Designing a minibinder against a YcgN family cysteine cluster protein

The binder covers a largely hydrophobic patch on its target, a YcgN family cysteine cluster protein from Pseudomonadota, along with an exposed strand edge and the loops beside it. All structures here are computed, and each outcome comes from comparing modelled interfaces, with nothing measured.

Target sequence: MDKSLAELSDDEWESLCDGCGRCCQIRLEDSETGQLMETAITCRLFDNDSCRCTQYSRRHVEVKNCVSINADNVSDLYWLPKTCAYKLVDEGQDLHPWHPLVAGNHQAIKEAGISVYGKTISEEHVHQEDIESYIKWV

Starting binder, 64 residues: EDEEEDLDLTEEELLERRRRMRERFREMFRAFREYLRRGGRGVSDGFRIEPDPNNPNVYRIEIL

Predicted complex (target, then binder):
Amino acid sequence: MDKSLAELSDDEWESLCDGCGRCCQIRLEDSETGQLMETAITCRLFDNDSCRCTQYSRRHVEVKNCVSINADNVSDLYWLPKTCAYKLVDEGQDLHPWHPLVAGNHQAIKEAGISVYGKTISEEHVHQEDIESYIKWV
Amino acid sequence: EDEEEDLDLTEEELLERRRRMRERFREMFRAFREYLRRGGRGVSDGFRIEPDPNNPNVYRIEIL
């Protein structure tokens, strides 16, 4: 499997995504301090149970900043986690053992603690009383 | 308690910095929720939000 990202078929491209969901997490930058906050909130089009976008064809109309990762832009998406399969392939690195293509299942990525599964909430379901629980500090 | 005044002052300053930082994050998060409720309009009374053109899931927030 030594193909570059540009050589992948649509099916191969879709299979390469590990389903971690971290690219769909919202990040807030304080323009006054430059501090970047990662939140436990995902885009409203992201299904936190399936870890997939629910309105793929309309995502750019519904969410202005919805990213479409492609072979031409992946190197510029520096905020993607280092474990992202598209990043790894772009950099010529091997997939992690927990990747679904390596492990043969989607449970290994959850057990490795990489997936947002069970750790995030859609922005549609955020309630005011629970604001602090949605802010990630590091 | 036989206190070291410098330590007490420093400790209190650290706690206040954490309180201010938490309050600032609450303001930013509230502004972001309002921005989403309004369908992604980035200018409103009390805040300004600009999506980063090069970082699709990053929002820059200015509390006015």

The binder's second helix lies across target I26, L28, M37, I41, I131 and W137. Its second strand pairs with the backbone of target R27, E29 and S31, and the preceding loop reaches target N65 and W79. Edits are always to the binder, and each variant is compared with the incumbent, the best design so far.

1. After M28R, R33S and V58W, the binder is predicted to hold the target far more loosely than the starting design, which remains the incumbent. Binder M28 normally rests on target L28, E29, D30 and M37, R33 on V126, and V58 on R27. The variant has no reliable pose. A charge against hydrophobic surface or a bulky ring on the strand could be responsible, but the edits cannot be separated.

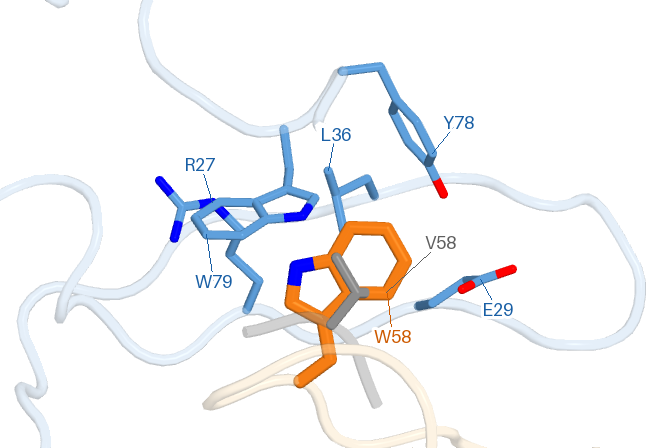
V58W near target R27, E29, L36, Y78 and W79, with the old side chain gray, the new one orange and target residues blue. Each close-up shows one of several predicted models, with close polar atoms joined by dashes; only those that persist from model to model count as bonds in the text.

2. Let's talk about M21K and R22F. They leave predicted binding about the same and are not kept. Helix position 21 only grazes target Q35 either way, while position 22 trades target W137 for I135, apparently one hydrophobic contact for another.

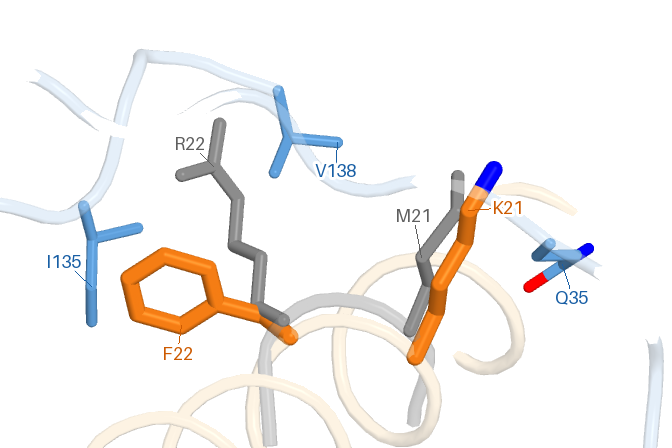
R22F and M21K near target Q35, I135 and V138, with the old binder laid onto the new pose.

3. Here F25M, N55Y and Y59F keep modelled binding steady, so the incumbent stays. In the loop, Y55 extends from target W79 onto V67, L77 and Y78. On the helix, M25 keeps target M37 but loses Q35 and W137. F59 preserves the strand pairing and the contact with target I26. Gains and losses may cancel.

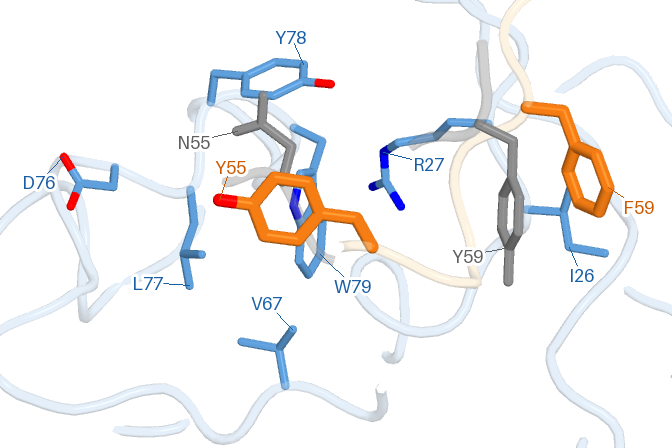
Y59F and N55Y with target I26, R27, V67 and D76 to W79.

4. Predicted binding strength for the P56L, Y59H and E62F variant seems lower than for the incumbent, and it is dropped. Binder P56 sits against target N65 and C66, Y59 covers I26, and E62 only brushes S31. The new pose is too uncertain to interpret, though histidine may be a poor cover for a hydrophobic residue.

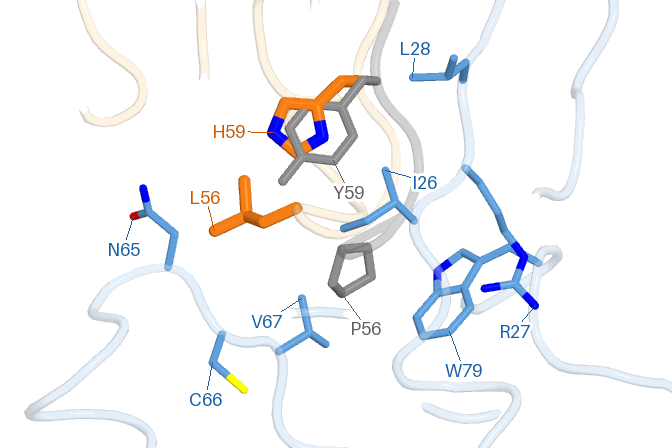
P56L and Y59H near target I26 to L28, N65 to V67 and W79.

5. The binder bearing F29M, P56G and I61V is predicted to engage the target more tightly, and becomes the incumbent. Where binder F29 touches target I41 and I131, M29 also reaches M37, T39, Y134 and I135, suggesting that a flexible chain fits this pocket well. G56 exchanges proline's packing for a backbone hydrogen bond with target N65, helped perhaps by glycine's flexibility and free amide. V61 retains the strand's hydrogen bonds and its contact with target L28. The credit belongs to the set.

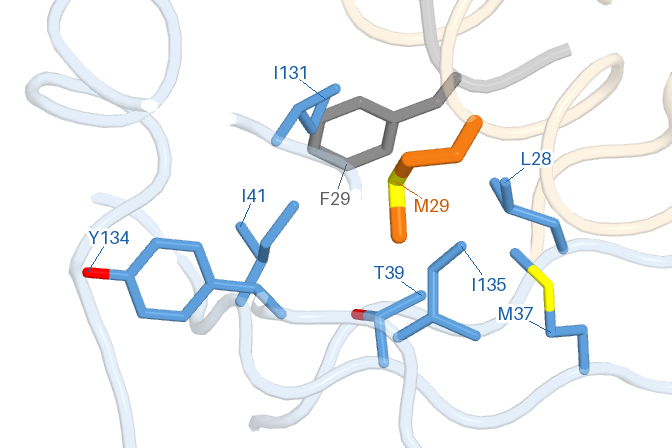
F29M among target L28, M37, T39, I41, I131, Y134 and I135.

6. What the D2L and E62R variant does to computed binding is essentially nothing, and it is set aside. Binder position 2 has no lasting contact with the target, and position 62 merely skims S31 with either charge.

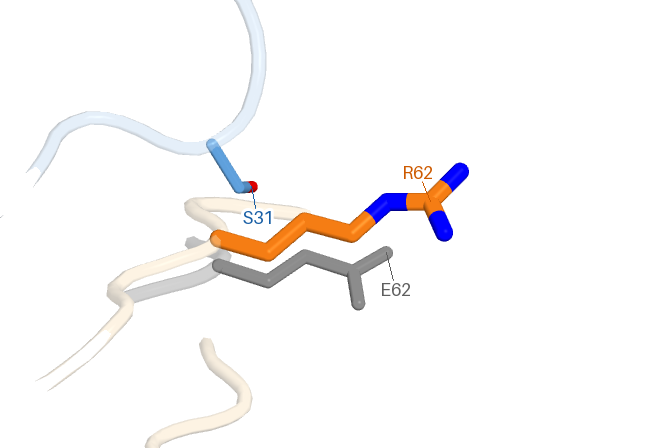
E62R beside target S31.

7. After F25M, R33V and Y59F, the modelled binder holds on more tightly, and all three edits carry forward. In the incumbent, R33 touches only target I131, whereas V33 nestles among V126, H127, Q128, I131 and Y134. M25 keeps target M37, I135 and W137, swapping Q35 for V138, and F59 behaves like the tyrosine. Binder R30 gives up a salt bridge to target E132 for a backbone hydrogen bond with Q128. Since F25M and Y59F appeared in level variant 3, the compact valine is the likeliest contributor, although the backgrounds differ.

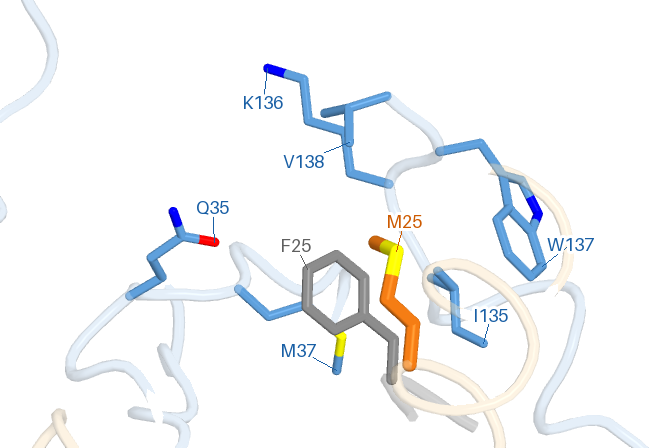
F25M with target Q35, M37 and I135 to V138.

8. Let's talk about M29F and E34D. They hurt predicted binding and are discarded. The restored ring gains target L28 but loses M37, while binder M25 loses target I135 and W137, and V33 loses H127. Position 34 hardly meets target Q128 either way, so I suspect the rigid ring disturbs how the helix seats, consistent with variant 5.

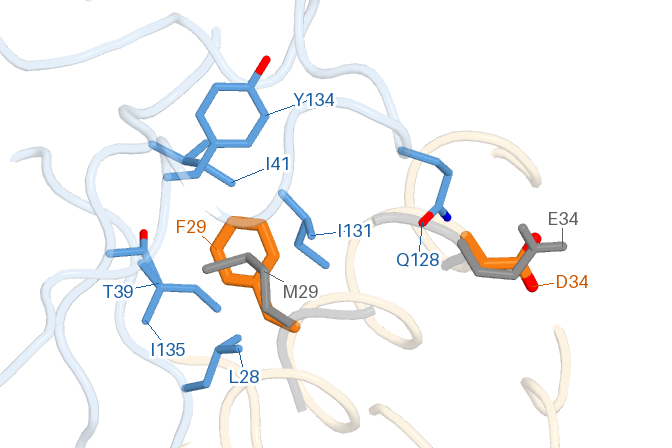
M29F and E34D with target L28, T39, I41, Q128, I131, Y134 and I135.

9. Here G40R and N55Y raise predicted binding, giving a new incumbent. Just past the helix, where glycine has no stable contact, R40 forms a salt bridge with target E123. Binder N55 touches target V67 and W79; the broader tyrosine adds L77, Y78 and a hydrogen bond to the D76 backbone. Binder D52 loses its hydrogen bond to target Y78. Either edit could contribute, bearing in mind that Y55 brought no net gain in variant 3's combination.

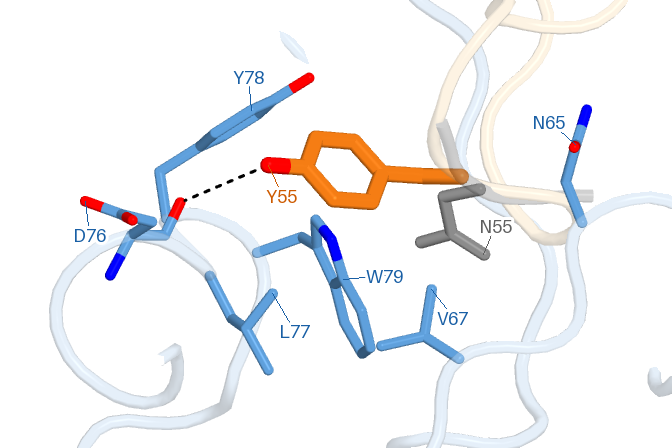
N55Y against target N65, V67 and D76 to W79.

10. Modelled binding strength for the M21T and R40H variant seems level with the incumbent, which stays. T21 loses a marginal contact with target V138, and H40 gives up the salt bridge to E123. Meanwhile binder L36 and R37 pick up target V126. Either that compensates or the salt bridge matters little.

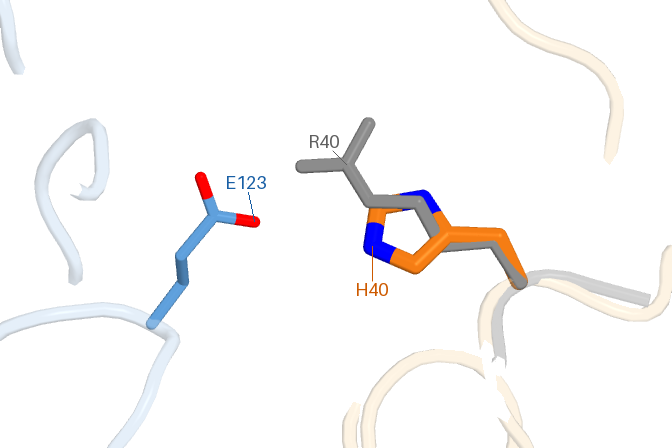
R40H beside target E123.

11. The binder bearing E5D, R17Y and D52H is expected to engage the target about as tightly as the incumbent, and is not kept. Positions 5 and 17 make no persistent contact. H52 removes a negative charge near target E29 but only grazes E29, N65 and Y78, so that repulsion seems to cost little. Binder L36 and R37 again reach target V126.

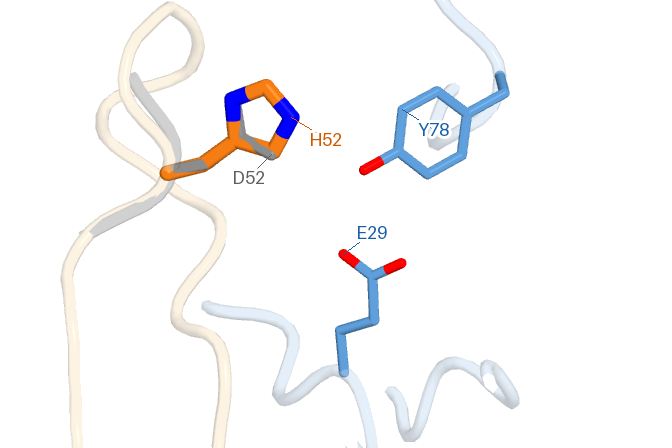
D52H near target E29 and Y78.

12. What the D2L and G42R variant does to predicted binding is improve it, so it becomes the incumbent. Neither loop position has a steady target contact before or after. Binder R60 shifts its packing from target E29 to S31, and L36 and R37 engage V126, but those V126 contacts also appear in two level variants. D2L gave nothing in variant 6, which hints at G42R, yet the contacts do not explain the gain.

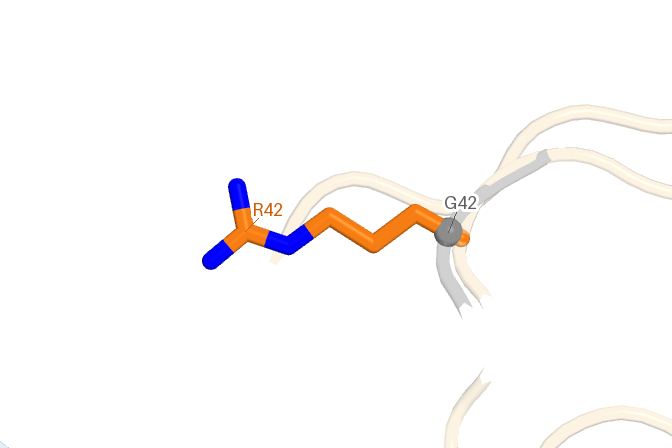
G42R, with no target residue close enough to draw.

13. After D52I and V61I, the binder is predicted to hold on more loosely, and the incumbent stays. I52 replaces the like-charge approach to target E29 with packing, and I61 makes the same contacts as valine. The loop between them suffers: binder P53 loses its hydrogen bond to target N65, Y55 loses V67, and N57 trades W79 for I26. Either edit might shift the loop.

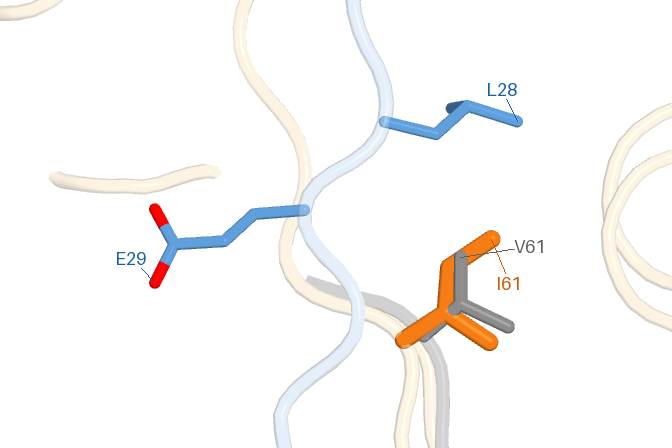
V61I with target L28 and E29.

14. Let's talk about V33L and V58Y. They weaken binding in the model and are dropped. L33 gains a backbone hydrogen bond with target Q128 but loses H127. Binder R30 loses its own bond to Q128, and L36 and R37 let go of target V126, as though leucine props the helix away. On the strand, Y58 leaves target W79 to pack on E29 and L36 and hydrogen-bond to E29 and Y78. Either larger side chain could be the cause.

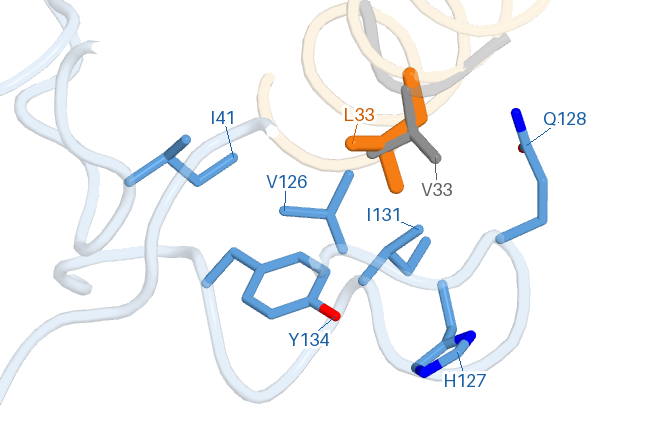
V33L among target I41, V126 to Q128, I131 and Y134.

15. Here E34A, R38S and I63E keep predicted binding steady and are not adopted. Binder position 34 still only brushes target Q128, and positions 38 and 63 stay clear of the target. New contacts from binder D52 to target N65 and from E62 to S31 bring no evident benefit.

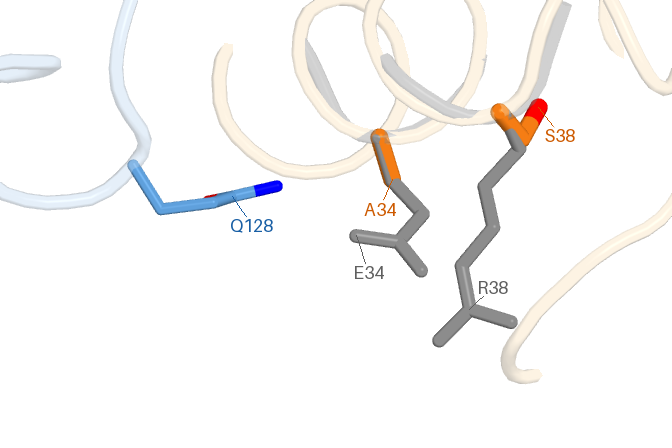
E34A and R38S near target Q128.

16. Computed binding strength for the R20M and E62R variant seems level with the incumbent, which stands. Helix position 20 makes no lasting contact, and R62 again skims target S31. Binder R60 trades its salt bridge with target E29 for packing, without apparent cost.

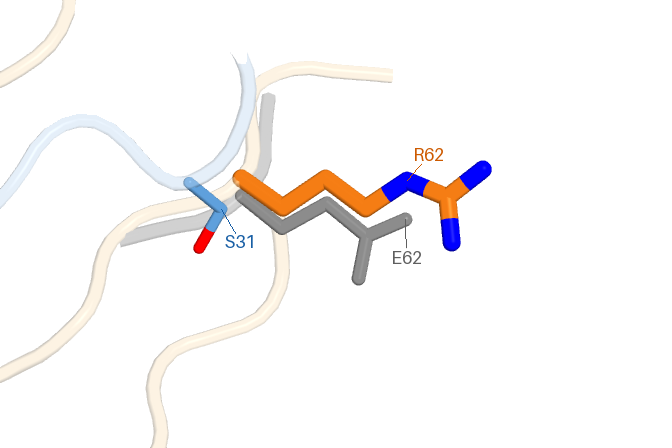
E62R next to target S31.

The best design is variant 12, carrying D2L, F25M, F29M, R33V, G40R, G42R, N55Y, P56G, Y59F and I61V. Its modelled interface is confident, and it is predicted to bind far better than the starting design.

Final sequence: ELEEEDLDLTEEELLERRRRMRERMREMMRAFVEYLRRGRRRVSDGFRIEPDPNYGNVFRVEIL

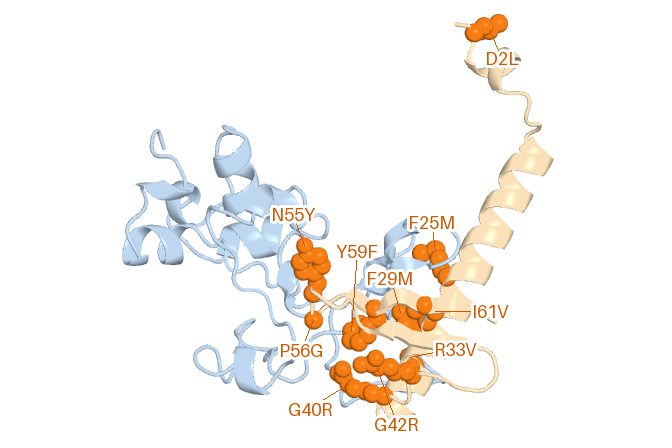
The final complex, with the target pale blue, the binder pale orange and side chains that differ from the start as orange spheres.

The predictions favor a helix with a snug hydrophobic face. Flexible methionine at binder 29 suits the pocket between target M37, I41, I131 and I135, and compact valine at 33 fits beside V126 and Y134. Binder M25, M28 and F32 complete that face. On the strand, the models favor intact backbone pairing with target R27, E29 and S31, an aromatic ring at binder 59 over I26, and valine at 61 over L28. The loop does best with glycine at 56 beside target N65 and tyrosine at 55 against V67 and L77 to W79. Arginines at binder 24, 26, 40 and 60 complement the acidic rim, though the salt bridges at 40 and 60 look dispensable. Since edits came in groups, these preferences are inferences, as are the things to avoid: a charge at 28, a rigid ring at 29, a bulky aromatic at 58, and larger side chains at 33, 56 or 61.